The target is lysozyme, with this sequence: MTNLPTPGVDLIKEFEGCNLRAYPDPLTGGKPITIGWGATKKLDGSNWQLGETITQDEADKLLVTQLEKNYLPPLQKIPSWSDLTTNQKGAILSFSYNLGSNFYNASGFTSISRLLKNPELWSDAKEVERIFSLYCNPGSSVEVGLRRRRIAEAKLWLNHYSVQS

The starting minibinder has this sequence: MERYRELFREYFYEYVSDEELRELAEKAYNVFYRTVIAPTDADEDDIIEMVLAFAYMLARRMGIKGFR

This is the structural model for those sequences.
Amino acid sequence: MTNLPTPGVDLIKEFEGCNLRAYPDPLTGGKPITIGWGATKKLDGSNWQLGETITQDEADKLLVTQLEKNYLPPLQKIPSWSDLTTNQKGAILSFSYNLGSNFYNASGFTSISRLLKNPELWSDAKEVERIFSLYCNPGSSVEVGLRRRRIAEAKLWLNHYSVQS
Amino acid sequence: MERYRELFREYFYEYVSDEELRELAEKAYNVFYRTVIAPTDADEDDIIEMVLAFAYMLARRMGIKGFR
């Protein structure tokens, strides 16, 4: 329906799950208060409060709108963005939804940035999987889930992943 | 602990208050301690990147200015 890479939206939905009642962030145990498909802000940038609810239609619109407005534009500024396949764009969209849209060239993201700068690496399955797997918050309560997500993103990048729905 | 505080201060100095830096460092240190101790055969550069990426994600989740 939009310029969003559909495989990335599907992968986000698979790993975020949808909750129609606001809940605390699993990593922090508190803020940010989260709802829908993992949304941490309202469309106007304000915070959710415990006790708030949304409908399924509102959750879906929230996801698509925030991806189009807040996540896709920074990704489109990555020099190699137009050279990526739809699946590779989807992997990066899912990655940025989880880790932030300003990762490119940021400290802590040198390996994924190097991947995006070096097309010769784009078909190197071992290196792609290794690079994505770095970003799994090791030792935390969310590590297992994040590792599964990073591997799914890497496999989507490599055209080796089918979203099961 | 002090070594990781210095690392975080070097990379996050312009974005965090001292109190935010302490909270970020404490949360990341607990994760990094398990990472460094338990899987001691990991490449040091990869460990540093993992720690910095975790700190970045945590700073974003905490709403620290400059992180999105």

All structures and effects on binding described here are computed predictions, not measurements.

Problem: What does the swap Lys27Arg, in the binder's second helix, do to the starting design?

Solution: Predicted binding stays about the same. Lys27 only grazes the target's Thr28, and arginine finds no lasting partner, so the choice between these two positive side chains seems to matter little. Elsewhere, binder Phe32 gains a contact with target Pro138, while binder Phe54 loses one with target Leu27. The start remains the running best.

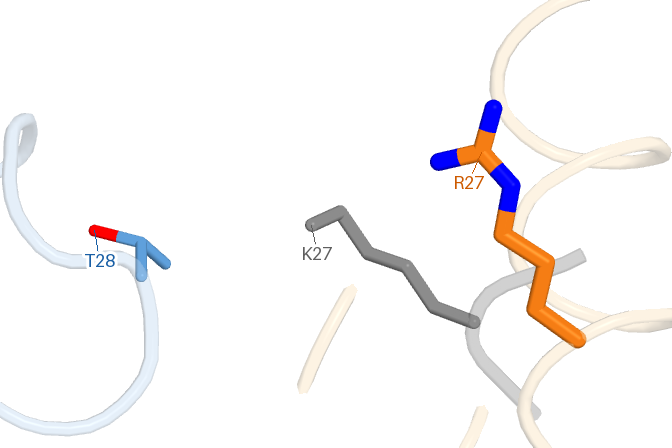
Lys27Arg beside target Thr28, with the old side chain in gray, the new one in orange and the target in blue. Only one of the repeated predictions is pictured each time, with dashes for its possible hydrogen bonds; the discussion ignores those that don't recur across predictions.

Problem: How does Met62Phe, in the binder's third helix, compare?

Solution: This variant is predicted to bind far better. Methionine has no stable contact here, whereas phenylalanine rests against the target's Thr28. A rigid ring plausibly offers that loop a firmer surface than a flexible chain does. Binder Ala28 and Val36 also pick up target Leu27 and Cys136, respectively, although binder Val31 and Met50 each give up a contact. Phe62 is carried forward in the new running best.

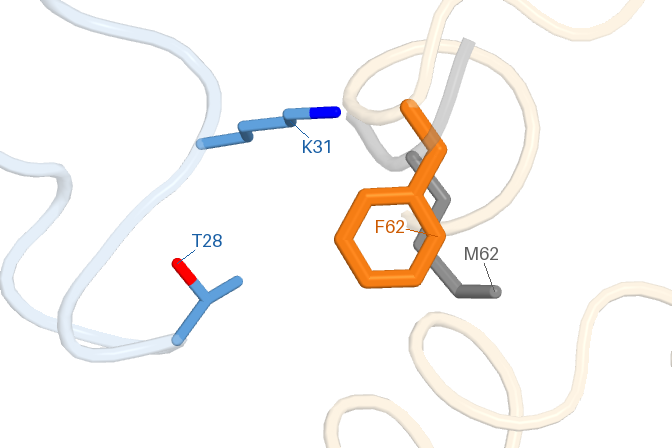
Met62Phe with target Thr28 and Lys31.

Problem: What follows from placing a ring in the second helix, with Val36Phe?

Solution: The result is a large predicted loss. Valine lies against target Cys136, but phenylalanine settles on nothing, and binder Ala28 also parts from target Leu27. The ring may be too bulky for the spot that valine occupies. Val36 stays.

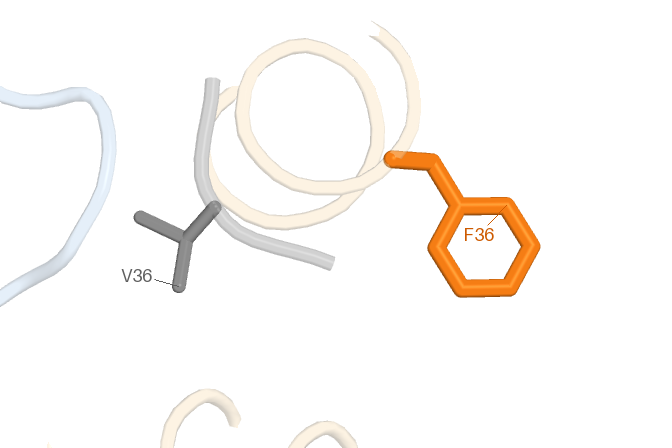
Val36Phe, with the old binder laid onto the new pose and no target residue near enough to draw.

Problem: How does the binder fare with Glu49Asn/Arg60Met/Arg68Tyr, which removes two charges from the third helix and one from the tail?

Solution: It is a far poorer predicted binder, and its placement on the target becomes uncertain. In the running best, Glu49 hydrogen-bonds to target Thr110, Ser111 and Tyr135, Arg60 to target Tyr71 and the Tyr97 backbone, and the backbone of Arg68 to target Ser101. Asparagine is shorter than glutamate and methionine cannot replace arginine's hydrogen bonds, but this variant cannot apportion the blame. None of the swaps is kept.

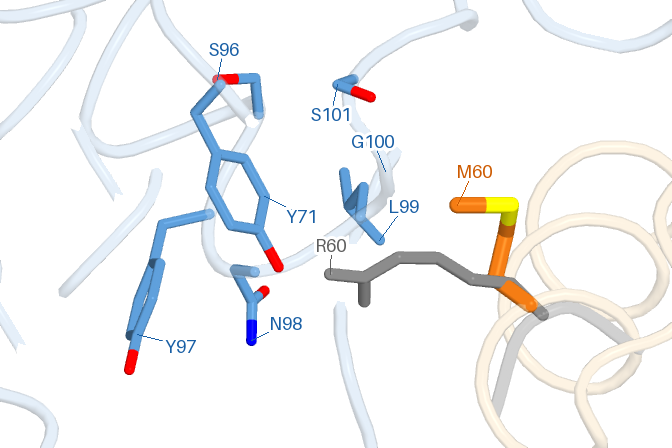
Arg60Met laid onto the earlier design's pose, near target Tyr71, Tyr97, Leu99 and Gly100.

Problem: What happens when Phe62Thr puts a small polar residue in the third helix?

Solution: The modelled interface deteriorates sharply. Phenylalanine leans on target Thr28, while the threonine variant has no reliable pose. Since methionine also does much worse here, the position appears to favor a broad, rigid side chain. Phe62 is retained.

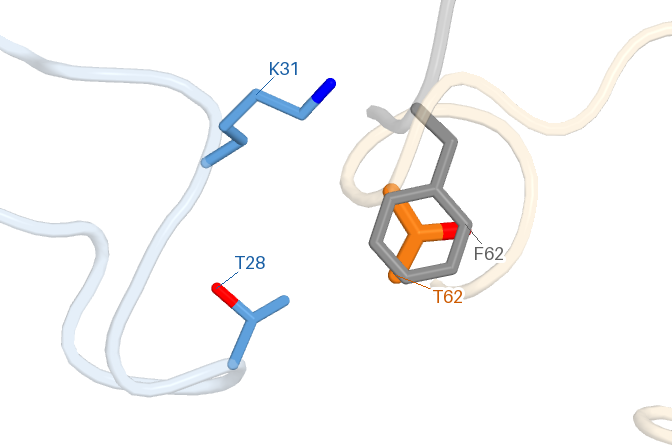
Phe62Thr with target Thr28 and Lys31.

Problem: What is the effect of Glu49Ser alone, in the third helix?

Solution: The variant is predicted to bind far worse, with no dependable docking arrangement. Glutamate accepts hydrogen bonds from the backbone of target Thr110 and Ser111, where a helix begins, and bonds to the hydroxyls of target Ser111 and Tyr135. The exposed amide groups at the start of a helix suit a negative charge, and serine probably lacks both the charge and the reach. Glu49 stays.

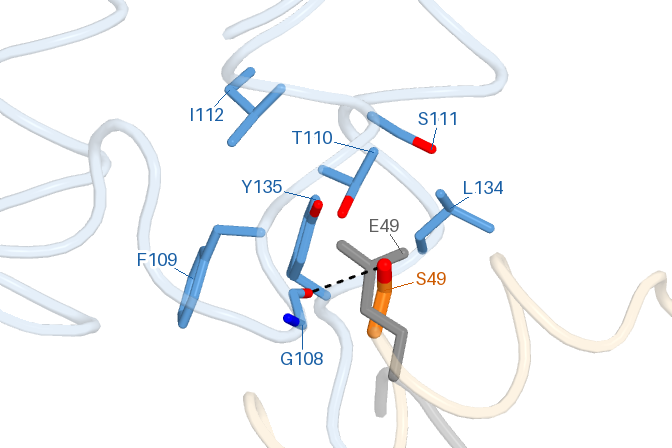
Glu49Ser among target Gly108, Thr110, Ser111 and Tyr135.

Problem: Phe54Tyr adds one hydroxyl to a ring in the third helix. How does the design respond?

Solution: It suffers a large predicted loss. Phenylalanine sits on target Pro138, whereas tyrosine meets target Asn137 and Ser140. Binder Val36 moves from target Cys136 to Pro138, and binder Ala28 and Arg60 lose their links to target Leu27 and Tyr97. The hydroxyl, which gains no hydrogen bond to the target, may force a less favorable fit against this loop. The swap is dropped.

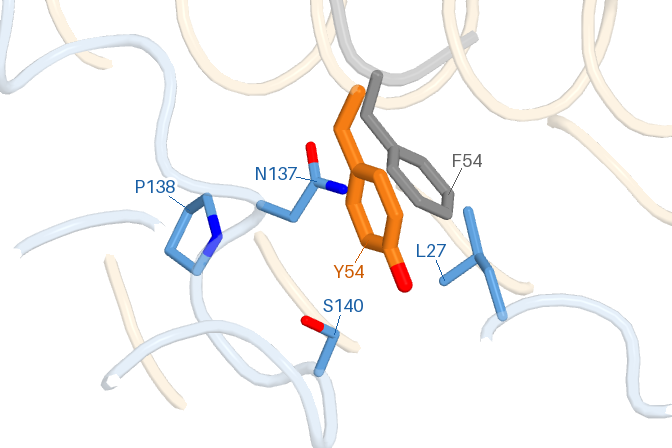
Phe54Tyr with target Leu27, Asn137, Pro138 and Ser140.

Problem: What if the third helix becomes more hydrophobic through Met50Trp/Arg60Met/Arg61Phe?

Solution: Predicted binding is far worse, and no trustworthy pose emerges. Before the swaps, Met50 touches target Leu134, Arg60 hydrogen-bonds to target Tyr71, and Arg61 forms a salt bridge with target Asp25. The replacements cannot make those polar links, and tryptophan may crowd its site, though these effects are not separated. The running best is unchanged.

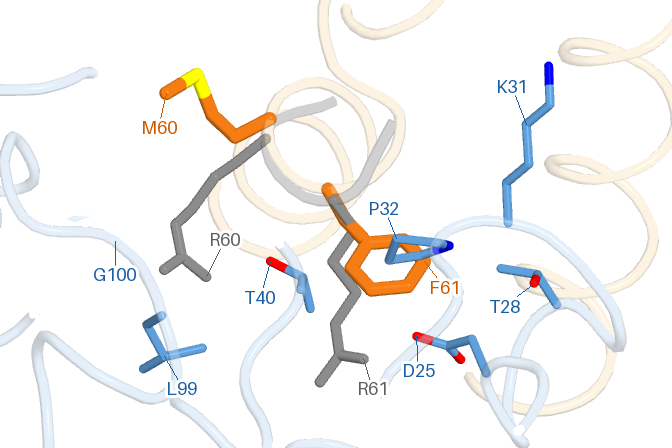
Arg60Met/Arg61Phe laid onto the earlier design's pose, near target Asp25, Pro32, Leu99 and Gly100.

Problem: And what if Phe32Arg/Glu49Lys/Phe54Arg brings positive charges into the second and third helices?

Solution: This is a much poorer predicted binder, whose position on the target is unresolved. Both phenylalanines lie against target Pro138 in the running best, a nonpolar pairing that arginine would probably imitate poorly. Lysine also cannot accept the hydrogen bonds that Glu49 does. Any of these changes could contribute, and all are discarded.

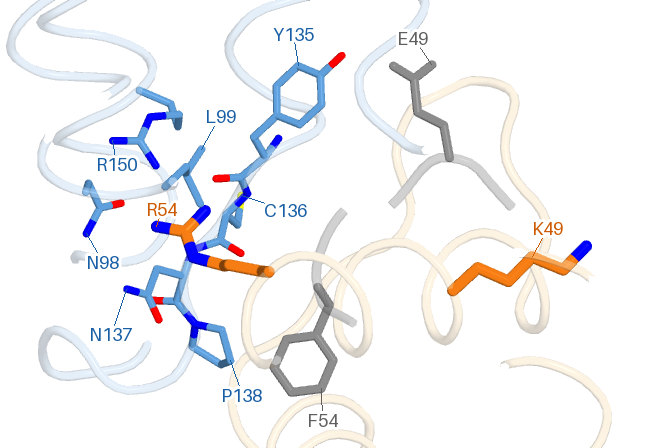
Glu49Lys/Phe54Arg laid onto the earlier design's pose, near target Tyr135, Asn137, Pro138 and Arg150.

Problem: Glu49Gln keeps the side chain's length and removes its charge. What comes of that?

Solution: A large predicted loss follows, leaving no clear binding mode. Glutamine should be long enough to reach target Thr110, Ser111 and Tyr135, but it offers a neutral amide in place of two charged oxygens. This suggests that the carboxylate itself matters, and Glu49 is kept.

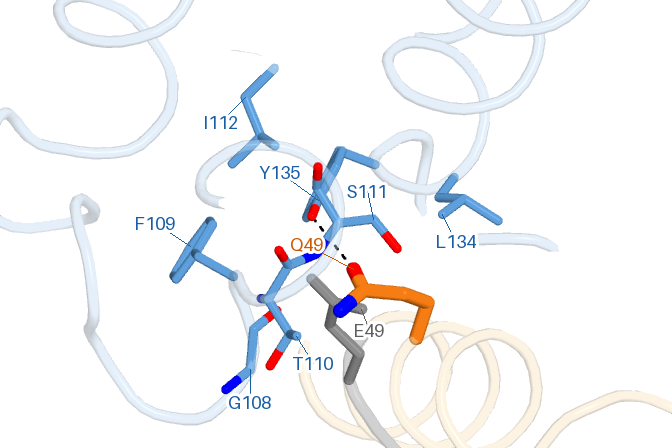
Glu49Gln with target Thr110, Ser111 and Tyr135.

Problem: What does removing a methyl group from the second helix, with Ala28Gly, do?

Solution: The modelled interface deteriorates greatly. Alanine touches target Leu27, and glycine has no side chain to do so. Binder Val36 also loses target Cys136, although binder Val31 gains target Ser140. Lost packing and glycine's tendency to loosen helices are both plausible causes. Ala28 remains.

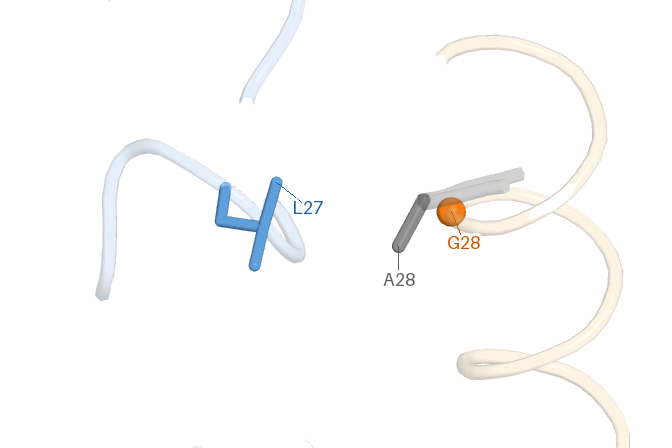
Ala28Gly beside target Leu27.

Problem: Glu49Asp keeps the charge on a chain one carbon shorter. How does it compare?

Solution: It is predicted to bind far worse and cannot be placed with confidence. Aspartate presumably struggles to reach target Thr110, Ser111 and Tyr135 from where the binder's helix sits. Together with the glutamine variant, this points to a need for both length and charge. The running best stands.

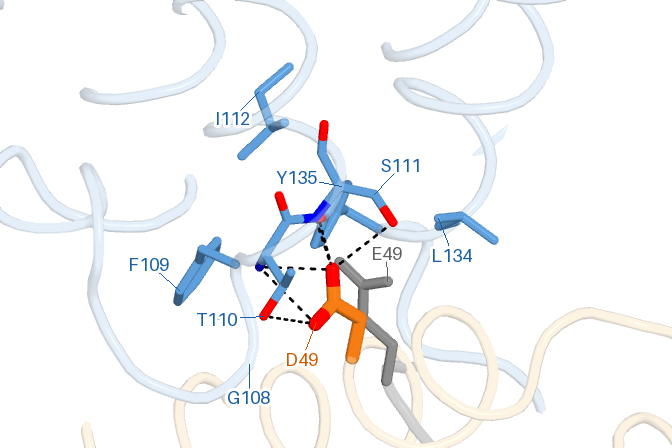
Glu49Asp with target Thr110, Ser111 and Tyr135.

Problem: What is the outcome of Arg60His, in the third helix?

Solution: The modelled interface improves. Arginine hydrogen-bonds to target Tyr71 and the Tyr97 backbone. Histidine gives up the backbone bond but keeps the one to Tyr71, now also pressing against that residue while staying beside target Gly100. Binder Tyr56 gains target Leu99 and Phe103, and binder Phe62 gains target Pro32. A compact polar ring may let the neighboring side chains settle closer. His60 joins the running best.

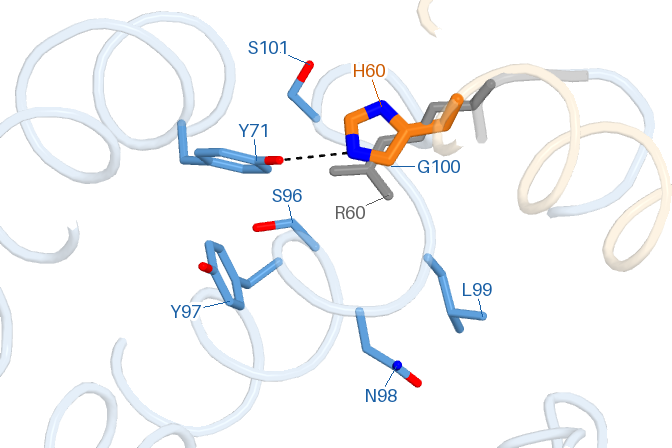
Arg60His with target Tyr71, Tyr97, Leu99 and Gly100.

Problem: What does Arg68Gln do at the binder's C-terminus?

Solution: Predicted binding is essentially unchanged. In the running best, Arg68 hydrogen-bonds to target Asn102, Tyr104 and Ser107 and lies against target Ala106. Glutamine instead pairs its backbone with that of target Ser101 and Asn102, while binder Tyr56 loses target Leu99, Gly100 and Phe103. The contacts do not explain why these losses cost so little. Arg68 stays.

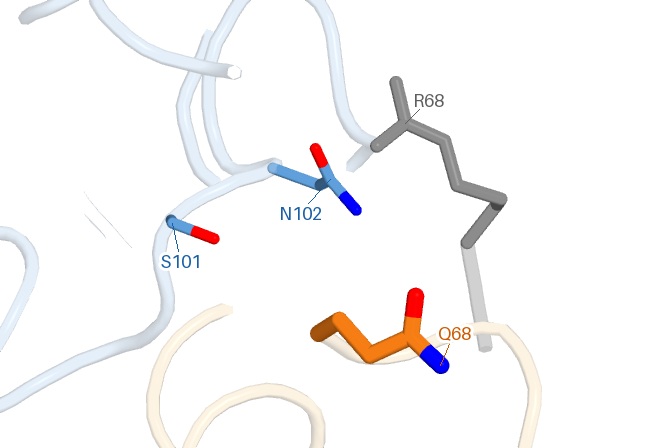
Arg68Gln near target Ser101 and Asn102, with the old binder laid onto the new pose.

Problem: How does Glu20His/Asn30Asp/Thr35Gln, spread along the second helix, turn out?

Solution: It brings a predicted gain. Thr35 has no persistent contact in the running best, whereas the longer glutamine hydrogen-bonds to the backbone of target Gly139 and Ser140. His20 still touches target Lys31 but lacks glutamate's salt bridge, and binder position 30 has no regular partner in either form. The new hydrogen bonds are a plausible explanation, but no variant isolates them. All three swaps enter the running best.

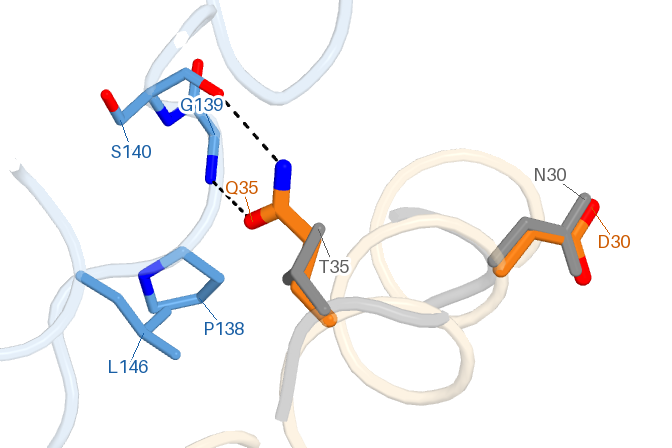
Thr35Gln/Asn30Asp with target Pro138, Gly139, Ser140 and Leu146.

Problem: What does Glu49Asp do in this updated running best?

Solution: Again the variant is a far poorer predicted binder. This time aspartate keeps the hydrogen bonds to target Thr110, Ser111 and Tyr135, but the binder shifts. Its third helix gains some contacts, while its Leu24 leaves target Lys31 and its Ala28 and Val31 leave target Leu27. The shorter chain seems to preserve its bonds by pulling the second helix out of place. Glu49 is retained.

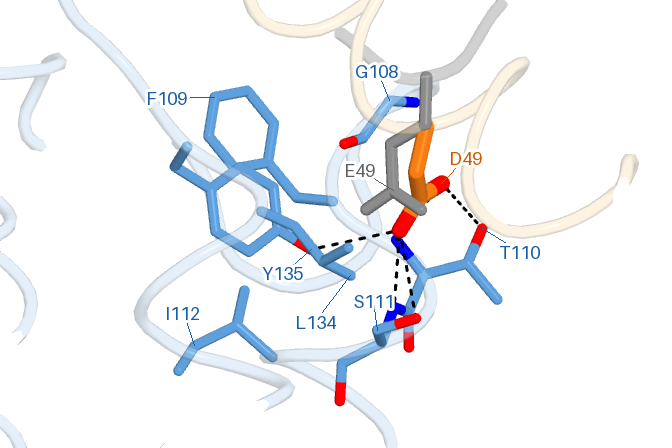
Glu49Asp among target Gly108, Phe109, Thr110, Ser111 and Tyr135.

Problem: What results from Leu24Lys/Val36Ala/Gly63Tyr, two swaps in the second helix and one in the tail loop?

Solution: There is a large predicted loss. Leu24 touches target Thr28 and Lys31, while lysine keeps only Thr28, perhaps because like charges repel. Ala36 still meets target Cys136. Gly63 just brushes target Lys41, and tyrosine finds no firm contact. The binder also moves, its Phe32 losing target Pro138 and its Gln35 losing target Gly139. No single swap can be blamed, and none is carried forward.

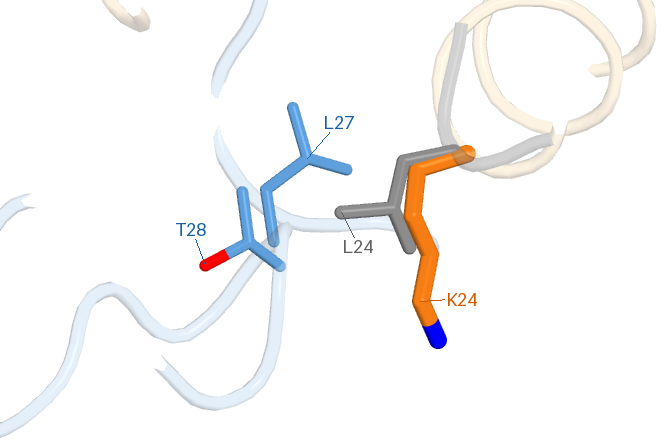
Leu24Lys near target Leu27 and Thr28, with the old binder laid onto the new pose.

Problem: How does His20Glu/Tyr56His/Arg68Gln fare, with one swap each in the second helix, third helix and tail?

Solution: It is predicted to bind far worse. Tyr56 spreads across target Leu99, Gly100, Phe103, Ala106 and Phe109 and bonds to the target's Asn102 backbone, but histidine keeps only Phe109. Glu20 restores the salt bridge to target Lys31, Gln68 trades arginine's contacts for a bond to target Ser101, and binder Gln35 loses its hydrogen bonds. Because Arg68Gln alone is about neutral, the smaller ring at 56 is a reasonable suspect, though position 20 or the combination could also be responsible. The variant is set aside.

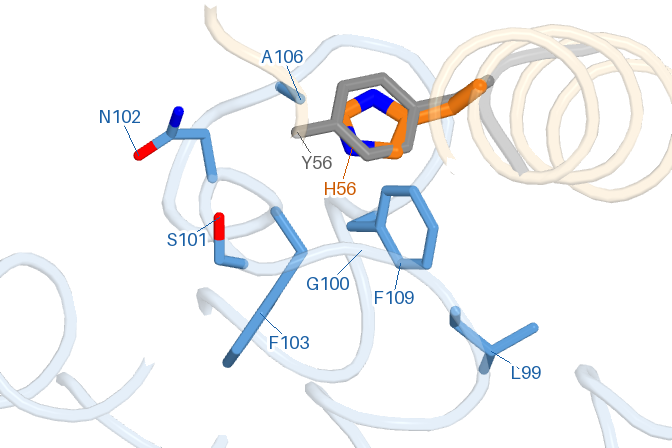
Tyr56His with target Leu99, Gly100, Asn102, Phe103, Ala106 and Phe109.

The best design overall carries Glu20His/Asn30Asp/Thr35Gln/Arg60His/Met62Phe and is predicted to bind far better than the start, with a confidently modelled interface. Its sequence is: MERYRELFREYFYEYVSDEHLRELAEKAYDVFYRQVIAPTDADEDDIIEMVLAFAYMLAHRFGIKGFR

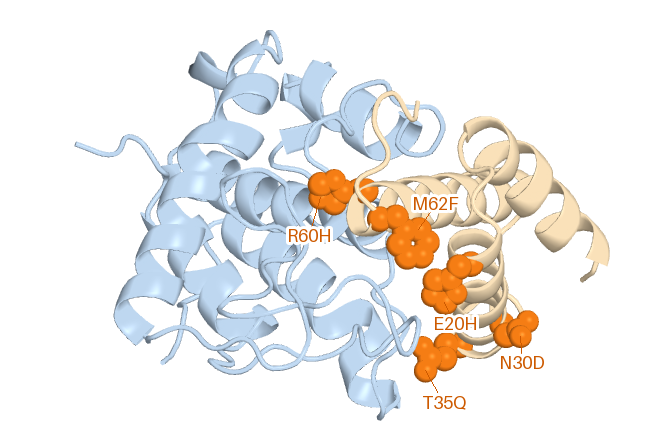
The final complex, with the target in pale blue, the binder in pale orange and the side chains that differ from the start as orange spheres.

Against this target, the predictions favor a binder anchored by its third helix. They call for glutamate at position 49, apparently for its charge and its reach toward target Thr110, Ser111 and Tyr135. They prefer phenylalanine at 62 against target Thr28, phenylalanine over tyrosine at 54 against target Pro138, and histidine at 60, which both touches and hydrogen-bonds to target Tyr71. Binder Tyr56, covering the patch around target Phe103, and Arg61, paired with target Asp25, also look worth keeping, although each is changed only alongside other swaps.

On the second helix, the predictions favor modest nonpolar side chains, with Ala28 against target Leu27 and Val36 against target Cys136. Binder Leu24 beside target Lys31 and Gln35 reaching the backbone of target Gly139 and Ser140 have support only from combined swaps, while binder positions 27 and 68 tolerate the alternatives tried singly. The changes to avoid, as modelled, are shortening or neutralizing Glu49, removing the ring at 62, adding a hydroxyl at 54, and placing glycine at 28 or a bulky ring at 36.